Target, a Sphingomonas toxin of the RelE/ParE family from a type II toxin-antitoxin system: MKRVRYSDEALARIEEIHAWLVEQAGSNTADRVVAALTERCDSLATFPHRGTPRPESRPYLRTIPYKRRYVIGYRVDDGQVTILGILGAGQDLDVLTDD

Starting binder, a nanobody: EVQLVESGGGVVQPGGSLRLSCAASGFTRRISNMYWYRQAAGIERELIASIWSDGTIKYVDSVKGRFTISRDNSENTMYLQMNSLRAEDTGLYYCARFELKVTWDEGSKLTRNFYWGQGTLVTVSS

Folding the sequences together gives this model.
Amino acid sequence: MKRVRYSDEALARIEEIHAWLVEQAGSNTADRVVAALTERCDSLATFPHRGTPRPESRPYLRTIPYKRRYVIGYRVDDGQVTILGILGAGQDLDVLTDD
Amino acid sequence: EVQLVESGGGVVQPGGSLRLSCAASGFTRRISNMYWYRQAAGIERELIASIWSDGTIKYVDSVKGRFTISRDNSENTMYLQMNSLRAEDTGLYYCARFELKVTWDEGSKLTRNFYWGQGTLVTVSS
């Protein structure tokens, strides 16, 4: 079982998604959606290689979809999984850099 | 433990001004998404202004140009400057805050919570 960590970019994305959902759907919906999204991210502590490799973007990058709305970008290293970012459906994967 | 405390409410004539404050305490992060809501009698609580952790500011149309949200991160305080007040601005004003917290133990854990203040009353009447 690997430790799951969130990059600063991933944390900023989660905050942005939550703020957008507060605007569009209200705080209760925003809380529910973001809770489920982060639980999906945390699940990568087990079987982290199950996501789709994306070598066309970066050699280390893997992605896993969530609810046809979001794509979680992450990498697997010794002892840990790093959540690199979260994209809305249709966003360009090239924005997921190692920063 | 964590606490949001609104202040600055009161009675004011139409066209007048008030400045609301929201003091945050007990939070581990100094910067987060923060919001002003208001609730008129018989109406659901409505979002009126937002300041996001990245500094993005949003207003609903009914307050644009009249209200200004700002934040003093060194004092952990958010403000709402309300100008050109109208009778329909009467209501209970709440601040709210979204908090992400990363706890390092046996595996990192991300928690997320939405917090509300108790509210401060604004009455606009002639």

The site spans the target's helical surface between Leu11 and Ala45 and a strand near its N terminus. The binder's CDR1 and CDR2 loops meet the stretch from Glu15 to Glu23, while CDR3 reaches across the helices to the strand. Numbering is sequential along each chain, without an antibody scheme. Swapped residues belong to the binder, and the partners they touch belong to the target. Every structure and binding effect here is computed, not measured.

Each trial is compared with the reference, the best design so far. The first pairs F98Y with S108P in CDR3, where Phe98 rests on Glu15 and His18 and Ser108 hydrogen-bonds to the Val4 backbone. The pair is a large predicted loss for binding. No reliable complex emerges, and this trial alone cannot divide the blame.

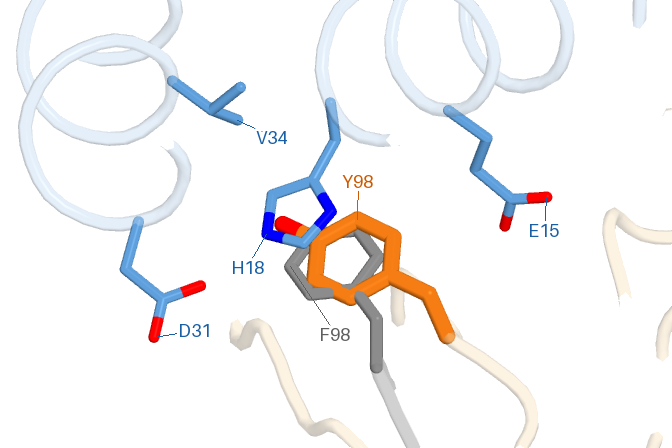
F98Y beside target Glu15, His18, Asp31 and Val34, with the old side chain gray, the new one orange and the target blue. Throughout, dashed lines are the polar contacts of just the one model drawn; the discussion ignores those that don't recur across predictions.

Trial 2 makes L110I in CDR3, where leucine lies against Tyr6 and Thr38. The modelled interface binds worse, and its geometry is uncertain. Isoleucine is equally large but branches nearer the backbone, so shape probably matters here.

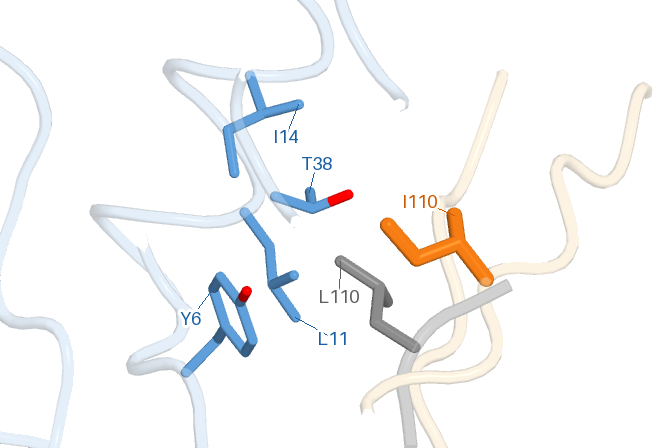
L110I beside target Tyr6, Leu11, Ile14 and Thr38.

Trial 3, W52M, replaces the CDR2 tryptophan covering Ala19 and Glu23. Next to the reference, the variant is predicted to bind far worse. It has no dependable placement, perhaps because a flexible chain cannot replace a broad ring.

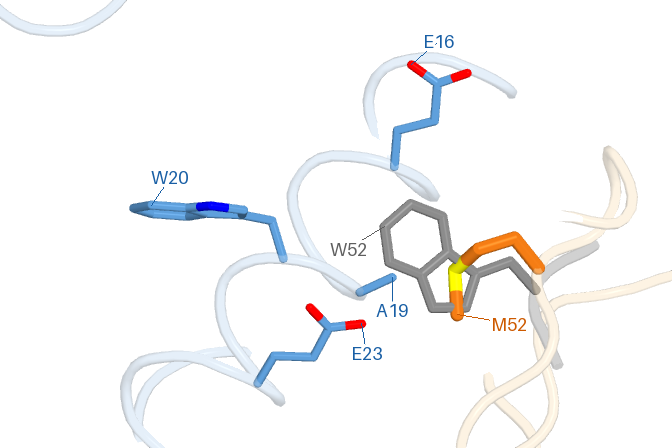
W52M beside target Glu16, Ala19, Trp20 and Glu23.

Trial 4, F114K, changes a CDR3 ring that touches His18 and Ser27. The swap makes a far poorer predicted binder, with unresolved contacts. Placing a charge where a nonpolar group packed may be costly.

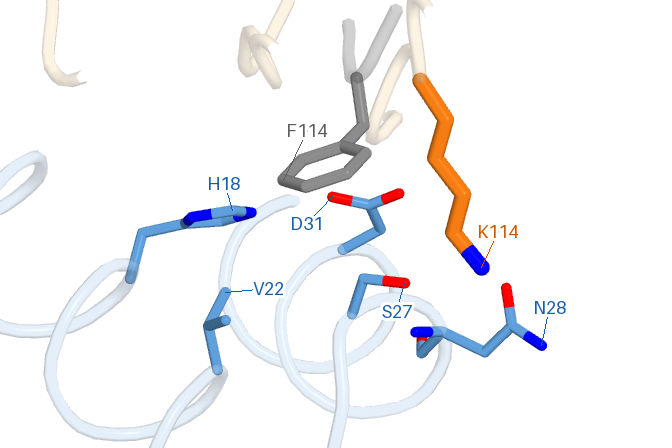
F114K, overlaid on the reference pose, near target His18 and Ser27.

Trial 5 combines R112Q with F114H. Arg112, in CDR3, lies along Val34, Ala35 and Thr38 and hydrogen-bonds to the last, while Phe114 meets His18 and Ser27. Computed binding deteriorates sharply, leaving no clear pose. Losing the arginine's contacts or making the ring more polar could each contribute.

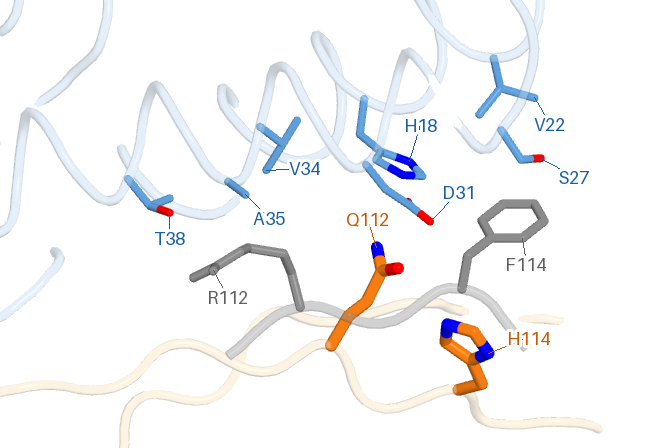
R112Q and F114H near target His18, Ser27, Val34 and Thr38.

Trial 6 joins W104E, at a CDR3 tryptophan resting on Arg5, with F114L, over His18 and Ser27. Together they are a heavy predicted loss for binding. Two aromatic rings go at once, and without a trustworthy structure neither swap can be singled out.

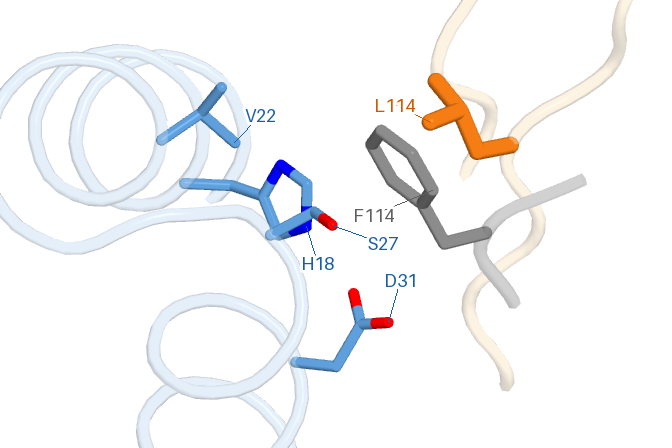
F114L beside target His18, Val22, Ser27 and Asp31.

Trial 7 tests F98Y alone, at the ring against Glu15 and His18. The interface is expected to bind far worse, and no convincing pose appears. One added hydroxyl is thus enough, suggesting a snug site with little room for a polar group.

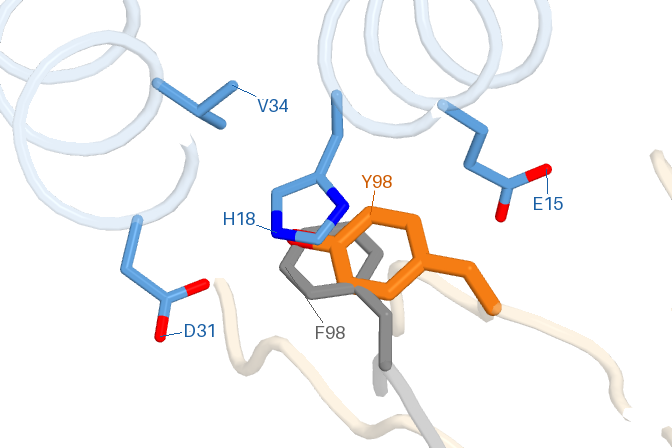
F98Y beside target Glu15, His18, Asp31 and Val34.

Trial 8, W52Y, returns to the tryptophan over Ala19 and Glu23. Compared with the reference, the variant binds far worse in the prediction. Its contacts are uncertain, but aromatic character alone seems insufficient.

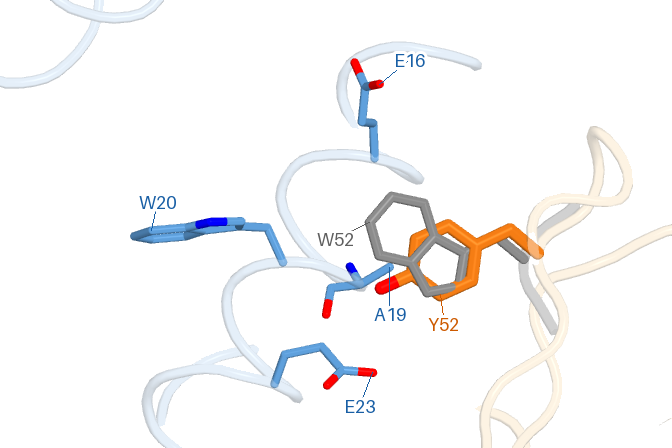
W52Y, overlaid on the reference pose, near target Ala19 and Glu23.

Trial 9 makes G107H and R112P in CDR3. Gly107 only grazes Arg3, whereas Arg112 engages Val34, Ala35 and Thr38. The pair makes a better predicted binder, which becomes the reference. His107 brushes Arg3 and Val4, and Pro112 keeps Val34 and Ala35 but gives up the hydrogen bond to Thr38. Binder Leu110 now bonds to Thr38 through its backbone and reaches Leu11. Meanwhile, binder Ser50 loses its bond to Glu23, and binder Leu100 leaves Leu11 and Glu15. Proline may stiffen the loop usefully, though either swap could account for the gain.

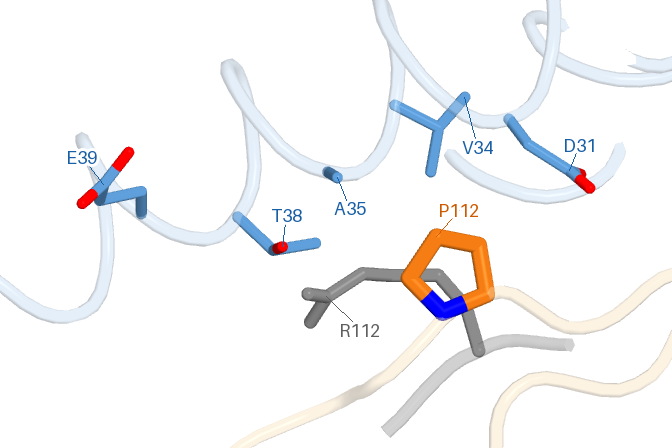
R112P beside target Val34, Ala35 and Thr38.

Trial 10, P112M, replaces that proline on Val34 and Ala35. Predicted binding deteriorates greatly, with no settled arrangement. Methionine offers neither proline's compact shape nor arginine's hydrogen bond, which may explain the result.

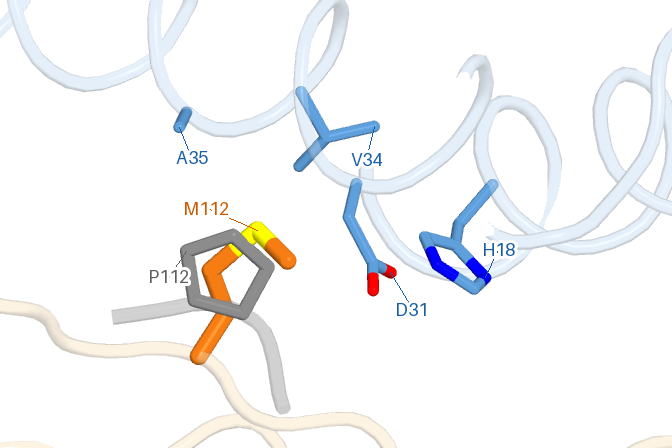
P112M beside target His18, Asp31, Val34 and Ala35.

Trial 11, F98Q, puts an amide in place of the ring on Glu15 and His18. This is a large computed loss for binding. The complex is poorly defined, but as with tyrosine, a preference for a wholly nonpolar side chain would fit.

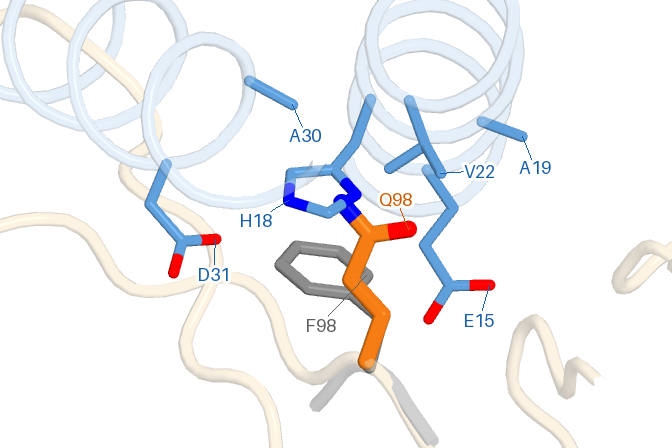
F98Q, overlaid on the reference pose, near target Glu15 and His18.

Trial 12 couples N33G in CDR1 with E106L in CDR3. Asn33 hydrogen-bonds to the Glu15 backbone, and Glu106 has no consistent partner. The modelled interface binds far worse and cannot be placed reliably. Removing the hydrogen bond is a plausible cause, although E106L is not excluded.

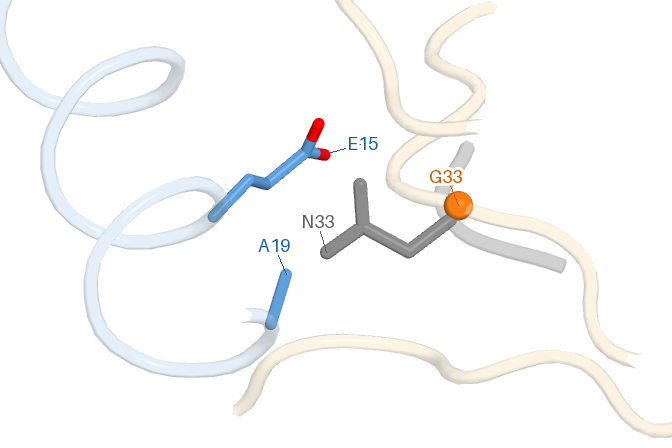
N33G, overlaid on the reference pose, near target Glu15 and Ala19.

Trial 13, H107E, alters the histidine that skims Arg3 and Val4. Next to the reference, the variant is predicted to bind far worse, with no credible pose. The contacts do not explain this, since an acid near arginine would ordinarily seem favorable.

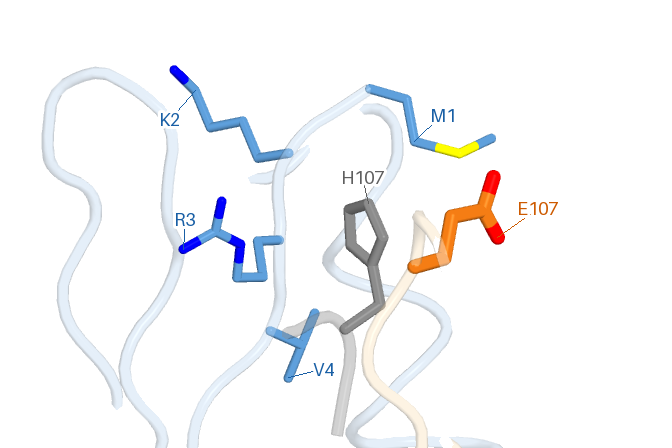
H107E beside target Met1, Lys2, Arg3 and Val4.

Trial 14, N113G, removes a CDR3 side chain in marginal contact with Asp31. The swap makes a better predicted binder and is carried forward. Gly113 still only brushes Asp31, but binder His107 now rests on Met1. Glycine's backbone freedom may help the loop settle.

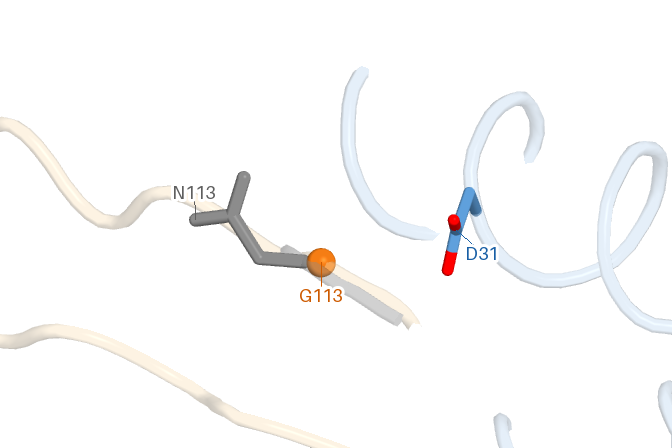
N113G beside target Asp31.

Trial 15 makes W52F, where tryptophan now covers Glu16, Ala19 and Trp20. Relative to the reference, computed binding falls steeply. Phenylalanine retains only Ala19, and a new backbone hydrogen bond from binder Phe114 to Asp31 does not compensate. Together with methionine and tyrosine, this suggests that the patch needs tryptophan's full double ring.

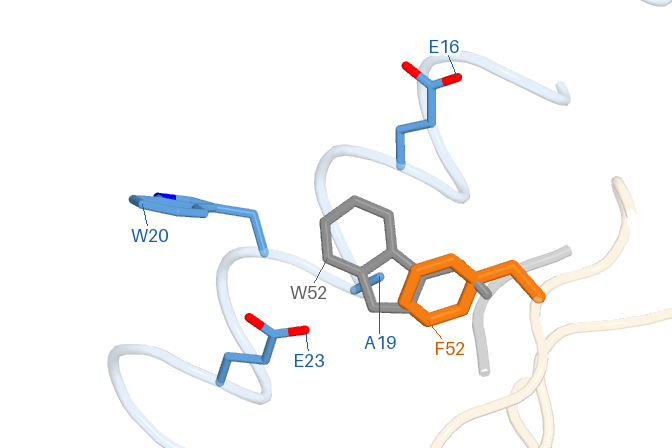
W52F beside target Glu16, Ala19, Trp20 and Glu23.

Trial 16 applies F114L alone to the ring on His18 and Ser27. It is a predicted gain for binding and enters the reference. Leu114 keeps His18 and hydrogen-bonds to Asp31 through its backbone, and the pose shifts. Binder Phe98 gains Val34, while binder Asn33 now lies against Glu15 and bonds to it through its own backbone, replacing the earlier bond. Binder Trp52 releases Trp20, and binder His107 releases Met1. A smaller side chain that stays nonpolar probably lets the binder reseat.

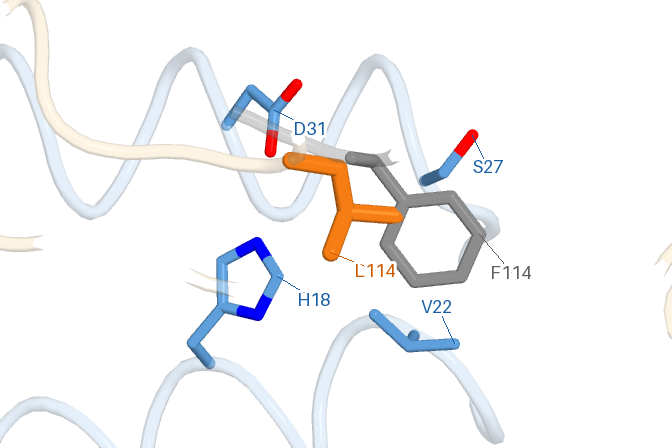
F114L beside target His18, Val22, Ser27 and Asp31.

Trial 17 combines V102K and P112V in CDR3. Val102 lightly touches Arg5 and Tyr6, and Pro112 now sits on Val34, Ala35 and Thr38. The modelled interface binds about the same, so the reference stands. Lys102 forms a salt bridge with Asp8 and contacts Leu11, while Val112 keeps Val34 and Ala35. Binder Leu110 gains packing against Thr38, and binder Trp104 loses Met1. These gains and losses may cancel.

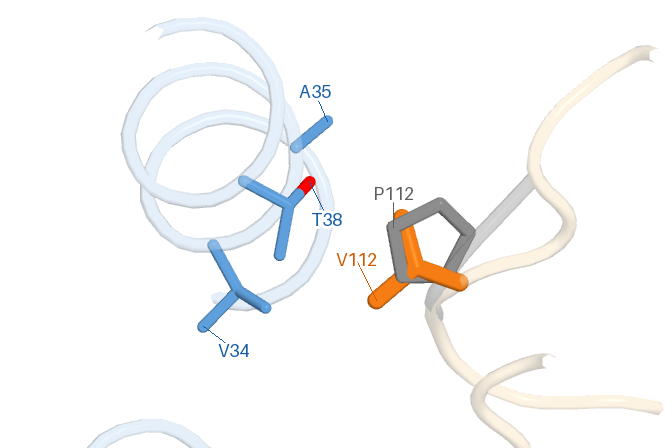
P112V beside target Val34, Ala35 and Thr38.

Trial 18 makes W104E. By now Trp104 contacts Met1, Val4, Asp42 and Ala45, with a backbone-to-backbone hydrogen bond to Val4. The variant is predicted to bind about as well as the reference, which is retained. Glu104 merely grazes Arg3, so the contacts leave this tolerance unexplained. The variant contains both swaps from trial 6, suggesting that their effect depends on the surrounding loop.

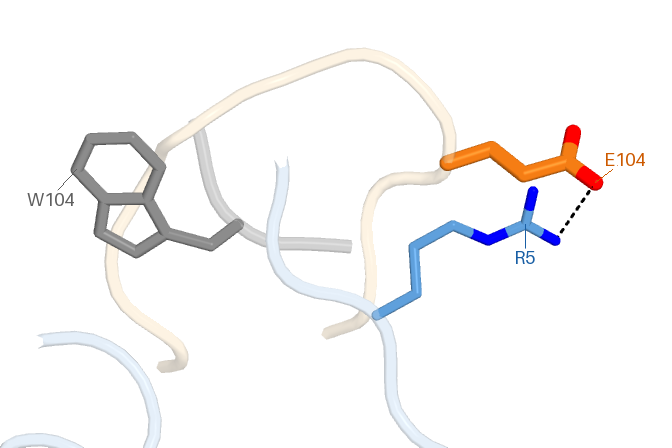
W104E near target Arg5, with the earlier binder overlaid on the new pose.

Trial 19 pairs S32E in CDR1 with F98H. Ser32 scarcely reaches Glu15, while Phe98 lies against Glu15, His18 and Val34. The pair makes a far poorer predicted binder with no reliable structure. Glu32 might repel Glu15, and histidine again brings polarity to position 98, but the two effects cannot be separated.

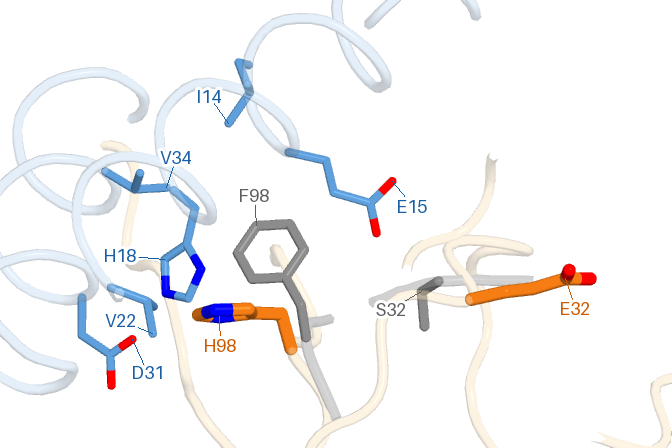
F98H and S32E, overlaid on the reference pose, near target Glu15, His18 and Val34.

The best design overall comes from trial 16. It carries G107H, R112P, N113G and F114L, and is predicted to bind far better than the start.

Final binder: EVQLVESGGGVVQPGGSLRLSCAASGFTRRISNMYWYRQAAGIERELIASIWSDGTIKYVDSVKGRFTISRDNSENTMYLQMNSLRAEDTGLYYCARFELKVTWDEHSKLTPGLYWGQGTLVTVSS

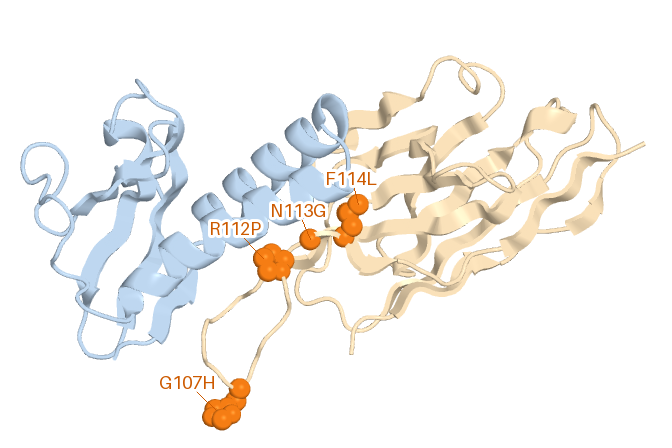
The final complex, with the target pale blue, the binder pale orange and side chains that differ from the start as orange spheres.

Against this target, the predictions favor two specific binder rings: tryptophan at 52 over Ala19, and phenylalanine at 98 against Glu15, His18 and Val34. Around them in the final model, binder Arg29, Asn33 and Ser53 make polar contacts with Glu15, and binder Lys58 and Lys101 form salt bridges with Glu23 and Asp42, respectively. In CDR3, the predictions favor leucine over isoleucine at 110, a compact residue such as proline at 112 in company with His107, glycine at 113, and leucine at 114 against target His18. Position 104 tolerates glutamate in the final loop despite tryptophan's broad contacts. The changes to avoid, by these predictions, are smaller side chains at 52, polar ones at 98, glutamate at 107 and lysine at 114.